# Designing a nanobody against an anti-sigma factor antagonist

How can one binder suit a surface where positive charges lie beside nonpolar side chains? Burying a charge means paying for its lost water, while covering nonpolar groups demands a matching shape. A largely helical site on the anti-sigma factor antagonist from an Acidobacteriota bacterium poses both problems. Nothing here is measured: all structures and binding effects are model predictions.

Target: MIVGERRIGDVTVLDLKGRLVFDEGDAVLREHINALVEGGRTHIVLNLLDVTYVDSCGIGVLVSKFVSLRRKGGDLRLVHVTPRSRRLMEITKLMDVFRIFESEAEAIASFSGEPAA

Starting nanobody: QVQLQESGGGLVQPGGSLRLSCAASGRTDSDASMGWFRQAPGKGREFVASIFLDDGDTDYTDSVKGRFTISRDNAKNTMYLQMNNLKPEDTATYYCARGYYLPGIDPLKLFLHWGQGTQVTVSS

Structure prediction before any mutation:
């Protein structure tokens, strides 16, 4: 899995490409978000458009980092959730835990007026 | 794979004390929490207490604050619930759980692994 990073003000957009699965994409995403948090960036948008496959470990990383970011006053917000990812979140009853957007612009704007860090 | 085993339940008189233990096995991440839930007969499972594995920060449901204390021993990979000044309304099956915790989100959604339960009965 490849993680692209774009910074738009205090919002960081991560463009995920490939497989969000055990022993591959989950570790890469975890380490990338951990580094952003260490650098004081806690307003994160995940772009899932190019995520080709996701397993329960991949969903687990999303929950893990969502909690980590919320504890630091930030959030993990999602855009372009694929049918595969949506189905897994429905089965695990996590659809209403995340803020999910249909456009990147809306996801980024959702952080307007949020305290930094 | 996470496995959880509760122990320490029993019958106790009102005002008494019990200490529950939860032995955990399997890998965990630093963002995880462990917690205690309980279920009285005919009722839903409810949150009792949680502890973050990274910094030991705790939270409690209001009805047990000041009476119950959650703690952990990292060397033994074991979580505890010290229950003091027990009341008849504390009677329930107590479950150890592992997952994630945030105030304001239903804990039942974020705790992913559960023990089998241990019975606590408070009666005269």

Numbering is sequential along each chain, rather than by antibody convention. Each variant is made from, and compared with, the template, the best design so far.

## Asp57→Pro

Q: Binder Asp57, in CDR2, only grazes target Arg71. Could proline boost affinity?

A: No, predicted binding stays about level, and the template stays. Proline makes no lasting contact, and binder Asp54 loses its salt bridge to Arg71, suggesting that this bridge is dispensable here.

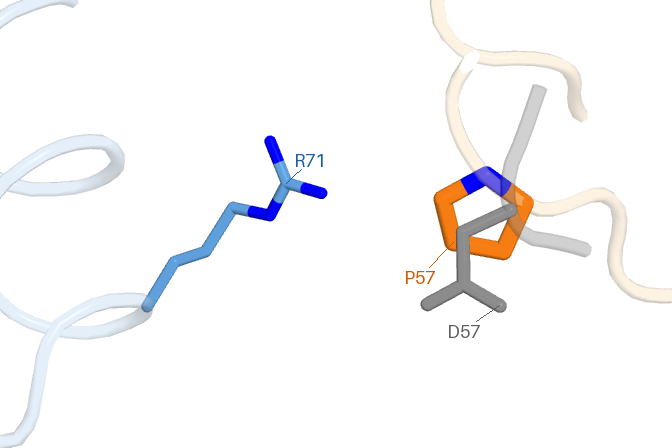
Asp57→Pro near target Arg71, with the old side chain gray, the new orange and target residues blue. Throughout, dashed lines are the polar contacts of just the one model drawn; some don't hold up in repeat predictions, and the text doesn't count them.

## Phe52→Leu + Leu110→Val

Q: Binder Phe52 (CDR2) rests against target Arg71, and binder Leu110 (CDR3) against target Val97. What would you expect from shrinking both?

A: Expect weaker binding. Leu52 still meets Arg71, Val110 shifts to target Val63, and binder Tyr101 gains a backbone hydrogen bond to Arg71. Losses probably outweigh this: binder Asp54 and Asp55 stop bridging to Arg71, and binder Leu102 leaves target Phe66.

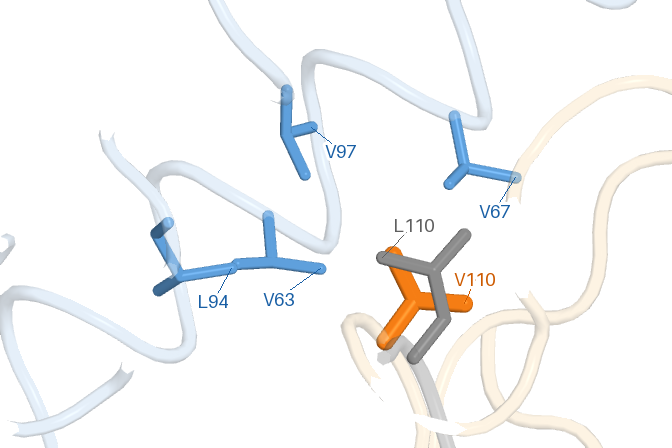
Leu110→Val with target Val63, Val67, Leu94 and Val97.

## Phe52→Val + Leu102→Ile

Q: Binder Phe52 contacts target Arg71, while binder Leu102 (CDR3) lies against target Phe66 and Arg70. Do these mutations help or hurt?

A: They hurt predicted binding badly, leaving no reliable model of the complex. Both replacements branch near the backbone and may fit poorly, but their effects cannot be separated.

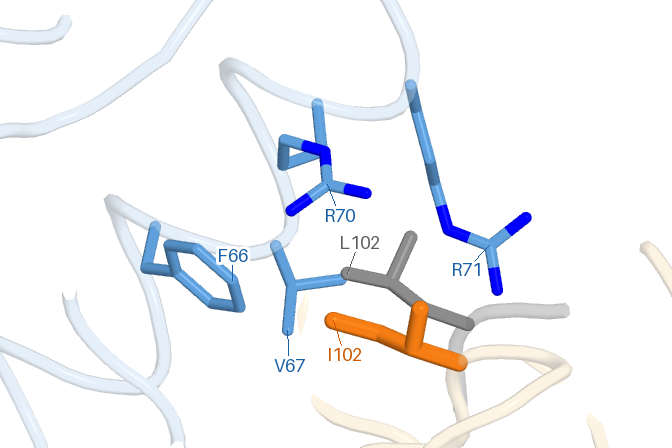
Leu102→Ile with target Phe66, Val67, Arg70 and Arg71.

## Tyr100→Ser + Leu102→Asn

Q: Binder Tyr100 (CDR3) covers target Val63, Ser64 and Val67, and binder Leu102 meets target Phe66 and Arg70. Could small polar replacements boost affinity?

A: No, predicted binding falls sharply, with no dependable bound arrangement. Together they probably remove too much nonpolar surface to cover the target helix.

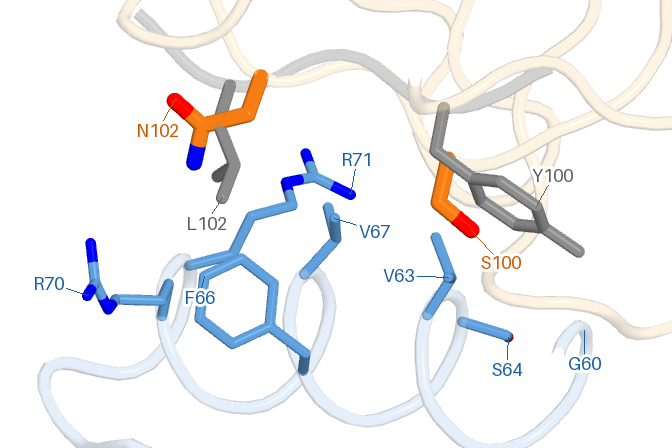
Tyr100→Ser + Leu102→Asn with target Val63, Ser64, Phe66, Val67 and Arg70.

## Asp55→Gln + Leu102→Ile

Q: Binder Asp55 (CDR2) forms a salt bridge with target Arg71, and binder Leu102 contacts target Phe66 and Arg70. What would you expect from this pair?

A: Expect much weaker binding. Gln55 has no stable partner, and binder Asp54 also loses its Arg71 bridge. Ile102 touches target Val67 and Arg70 but misses Phe66. New contacts, from binder Asp31 to target Ser68 and from the binder's Tyr101 backbone to Arg71, apparently cannot compensate.

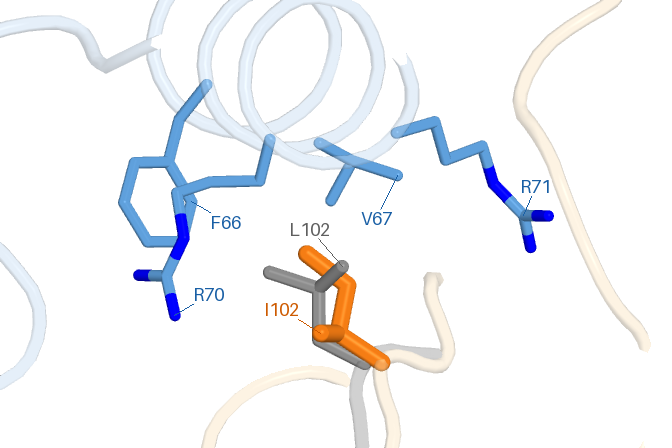
Leu102→Ile beside target Phe66, Val67, Arg70 and Arg71.

## Asp55→Asn

Q: Binder Asp55 pairs with target Arg71. Does its neutral counterpart help or hurt?

A: It helps predicted binding, and this variant becomes the template. Asn55 only brushes Arg71, while binder Asp31 (CDR1) gains packing and a hydrogen bond with target Ser68. Removing one charge from the binder's Asp54, Asp55 and Asp57 cluster may ease repulsion while preserving shape.

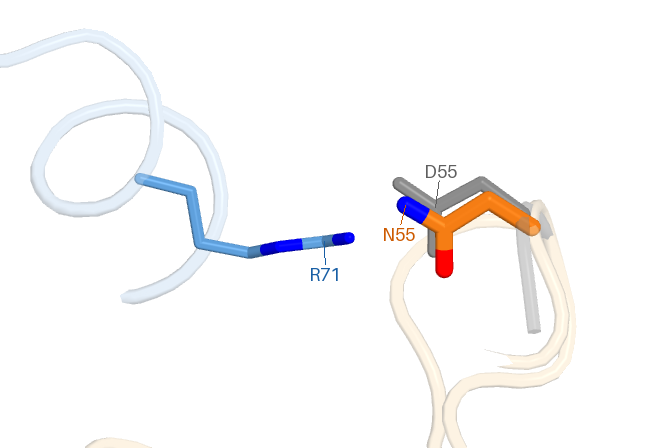
Asp55→Asn with target Arg71.

## Tyr100→Met

Q: Binder Tyr100 lies across target Val63, Ser64 and Val67. Could methionine boost affinity?

A: No, predicted binding drops steeply, although methionine touches the same residues. Binder Asp31 leaves target Ser68 and takes over binder Asp29's hydrogen bond to Ser64. Binder Asp57 gains a bridge to target Arg71, but binder Arg27 approaches the like-charged target Arg30. The rigid ring may seat the binder as a flexible chain cannot.

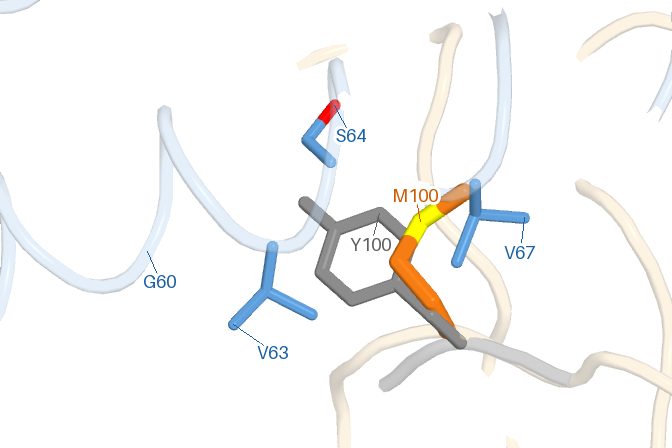
Tyr100→Met with target Gly60, Val63, Ser64 and Val67.

## Leu102→Ala

Q: In this template, binder Leu102 contacts target Phe66, Val67 and Arg70. What would you expect from alanine?

A: Expect weaker binding. Alanine merely skims Val67, and binder Asp31 switches its hydrogen bond from target Ser68 to Ser64. Lost nonpolar packing is the likely cost.

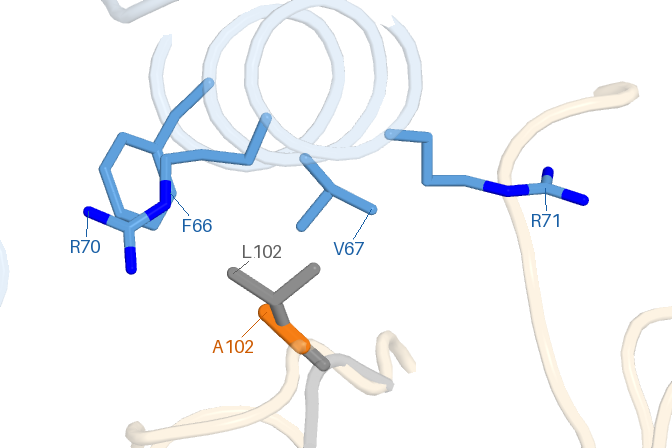
Leu102→Ala with target Phe66, Val67 and Arg70.

## Leu110→Phe

Q: Binder Leu110 touches target Val97. Does a larger, aromatic side chain help or hurt?

A: It hurts predicted binding. Yet phenylalanine reaches target Val63, Phe66, Val67, Leu94 and Val97, and binder Lys109 gains a hydrogen bond to the target's Lys93 backbone. These added contacts do not explain the loss.

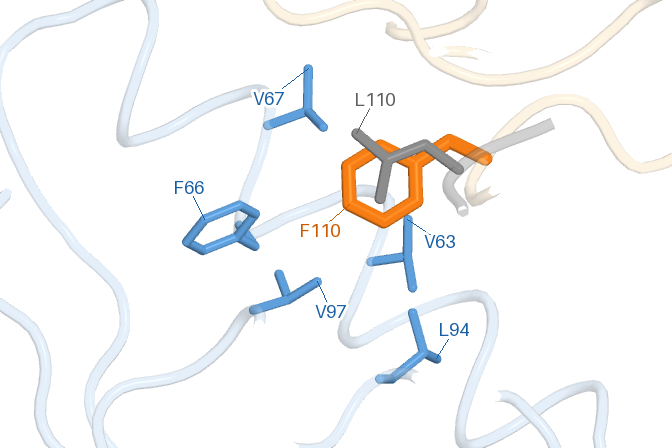
Leu110→Phe with target Val63, Phe66, Val67, Leu94 and Val97.

## Phe52→Tyr + Lys109→Ile

Q: Binder Phe52 rests on target Arg71, and binder Lys109 (CDR3) forms a salt bridge with target Asp96. Could these mutations boost affinity?

A: Yes, predicted binding improves, and both enter the template. Tyr52 keeps the Arg71 contact, while Ile109 trades the bridge for packing against target Lys93, Leu94 and Val97. Covering that loop may be worth more than the charge pair, though neither mutation is tried alone.

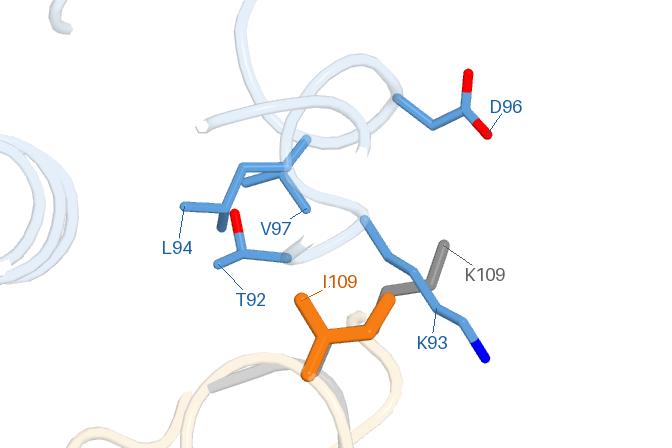
Lys109→Ile with target Lys93, Leu94, Asp96 and Val97.

## Ile109→Asp

Q: Binder Ile109 now sits against target Lys93, Leu94 and Val97. What would you expect from aspartate?

A: Expect weaker binding. Aspartate hardly reaches those residues, although binder Leu110 regains contact with Val97. A short, charged side chain probably suits this patch poorly, despite the nearby lysine.

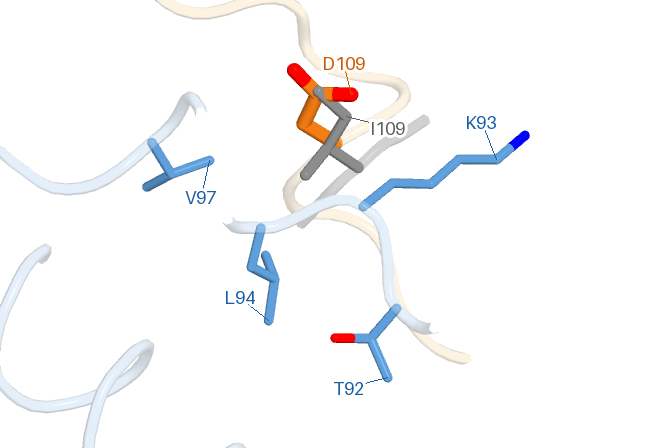
Ile109→Asp with target Thr92, Lys93, Leu94 and Val97.

## Tyr100→Leu + Ile109→Pro

Q: Binder Tyr100 covers target Val63, Ser64 and Val67; binder Ile109 covers target Lys93, Leu94 and Val97. Does this pair help or hurt?

A: It hurts predicted binding severely, and no trustworthy complex emerges. Losing the ring, constraining CDR3 with proline, or both could be responsible.

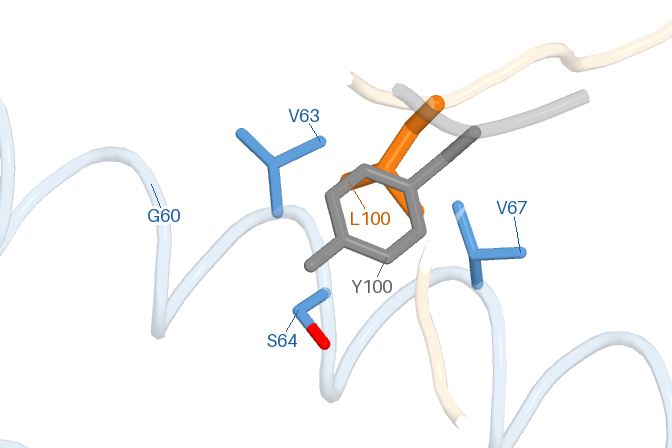
Tyr100→Leu with target Gly60, Val63, Ser64 and Val67.

## Asp54→Asn + Leu102→Asp

Q: Binder Asp54 bridges to target Arg71, and binder Leu102 contacts target Phe66, Val67 and Arg70. Could relocating the negative charge boost affinity?

A: No, predicted binding weakens. Asn54 has no lasting contact, and binder Asp31 loses its hydrogen bond to target Ser68. Asp102 bridges to Arg70, and binder Asp57 to Arg71, but these pairs seemingly cannot repay the lost packing and polar contacts.

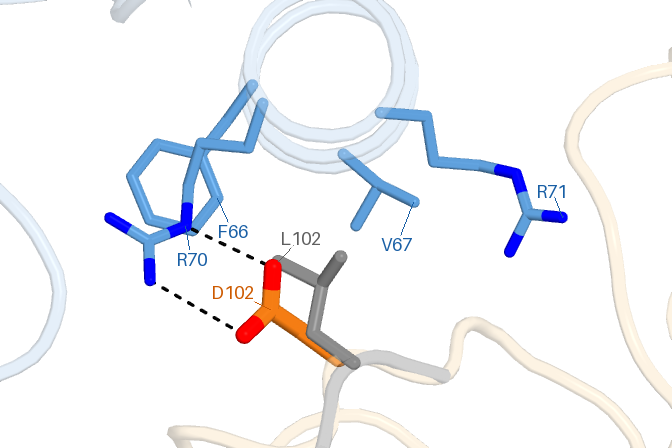
Leu102→Asp with target Phe66, Val67, Arg70 and Arg71.

## Leu102→Gln + Ile109→Thr

Q: Binder Leu102 meets target Phe66, Val67 and Arg70; binder Ile109 meets target Lys93, Leu94 and Val97. What would you expect from polar replacements?

A: Expect weaker binding. Gln102 retains only Arg70, and Thr109 just grazes its neighbors. Reduced nonpolar contact at either position could account for it.

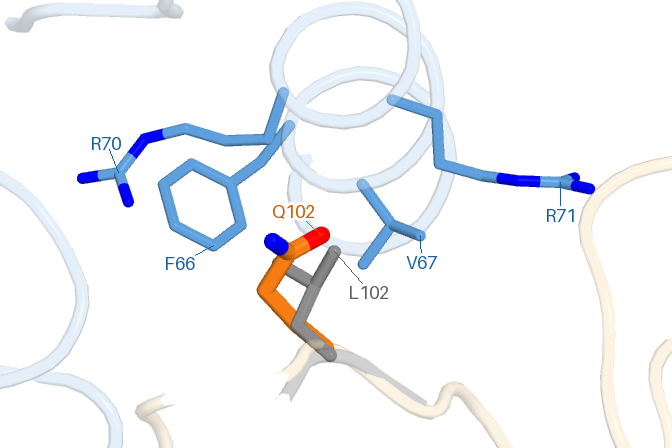
Leu102→Gln with target Phe66, Val67 and Arg70.

## Asp29→Tyr

Q: Binder Asp29 (CDR1) bridges to target Arg30 and hydrogen-bonds to target Ser64. Does tyrosine help or hurt?

A: Neither: predicted binding is about the same, and the template stays. Tyrosine leans on Arg30, while binder Asp31 leaves target Ser68 to bond with Ser64, perhaps offsetting the losses.

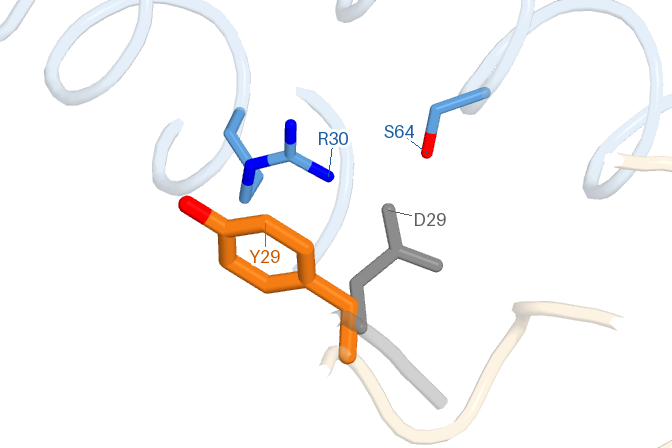
Asp29→Tyr with target Arg30 and Ser64.

## Tyr100→Val

Q: Binder Tyr100 spans target Val63, Ser64 and Val67. Could valine boost affinity?

A: No, predicted binding is far weaker, and the binder cannot be placed reliably. Valine is nonpolar but probably too small to replace the ring.

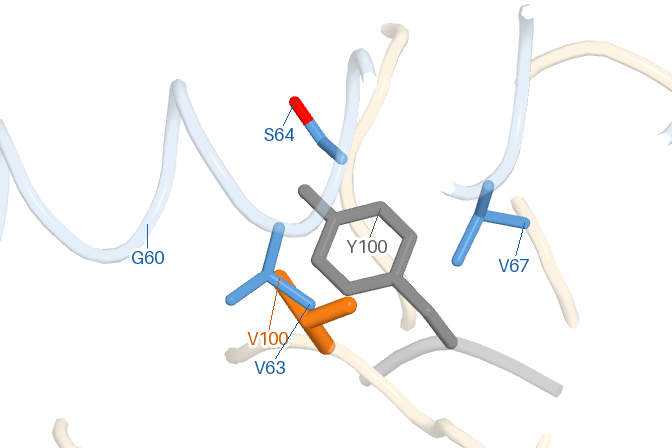
Tyr100→Val with target Gly60, Val63, Ser64 and Val67.

## What this target wants

The best design carries Phe52→Tyr + Asp55→Asn + Lys109→Ile. It is predicted to bind better than the start, with moderate confidence in its modelled interface.

Final nanobody: QVQLQESGGGLVQPGGSLRLSCAASGRTDSDASMGWFRQAPGKGREFVASIYLDNGDTDYTDSVKGRFTISRDNAKNTMYLQMNNLKPEDTATYYCARGYYLPGIDPLILFLHWGQGTQVTVSS

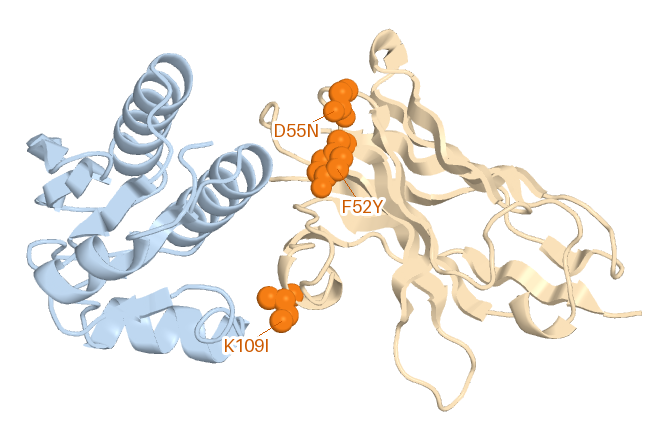
The final complex, with the target pale blue, the binder pale orange and mutated side chains as orange spheres.

The predictions favor a nonpolar CDR3 face. Binder position 100 prefers tyrosine over target Val63, Ser64 and Val67, and position 102 prefers leucine against target Phe66, Val67 and Arg70. Isoleucine suits binder position 109, beside target Lys93, Leu94 and Val97. Binder Ile105, never varied, contacts target Phe66 and Val97.

Around that face, binder acids meet target bases: Asp29 pairs with Arg30, Asp31 with Lys65 and Arg71, and Asp54 with Arg71. Binder position 29 also accepts tyrosine, and the favored design has an aromatic ring at 52 and neutral asparagine at 55.

The predictions argue against removing the ring at binder position 100, putting small or polar residues at 102, and placing aspartate at 109 or phenylalanine at 110. Extra contacts or salt bridges alone do not ensure better predicted binding.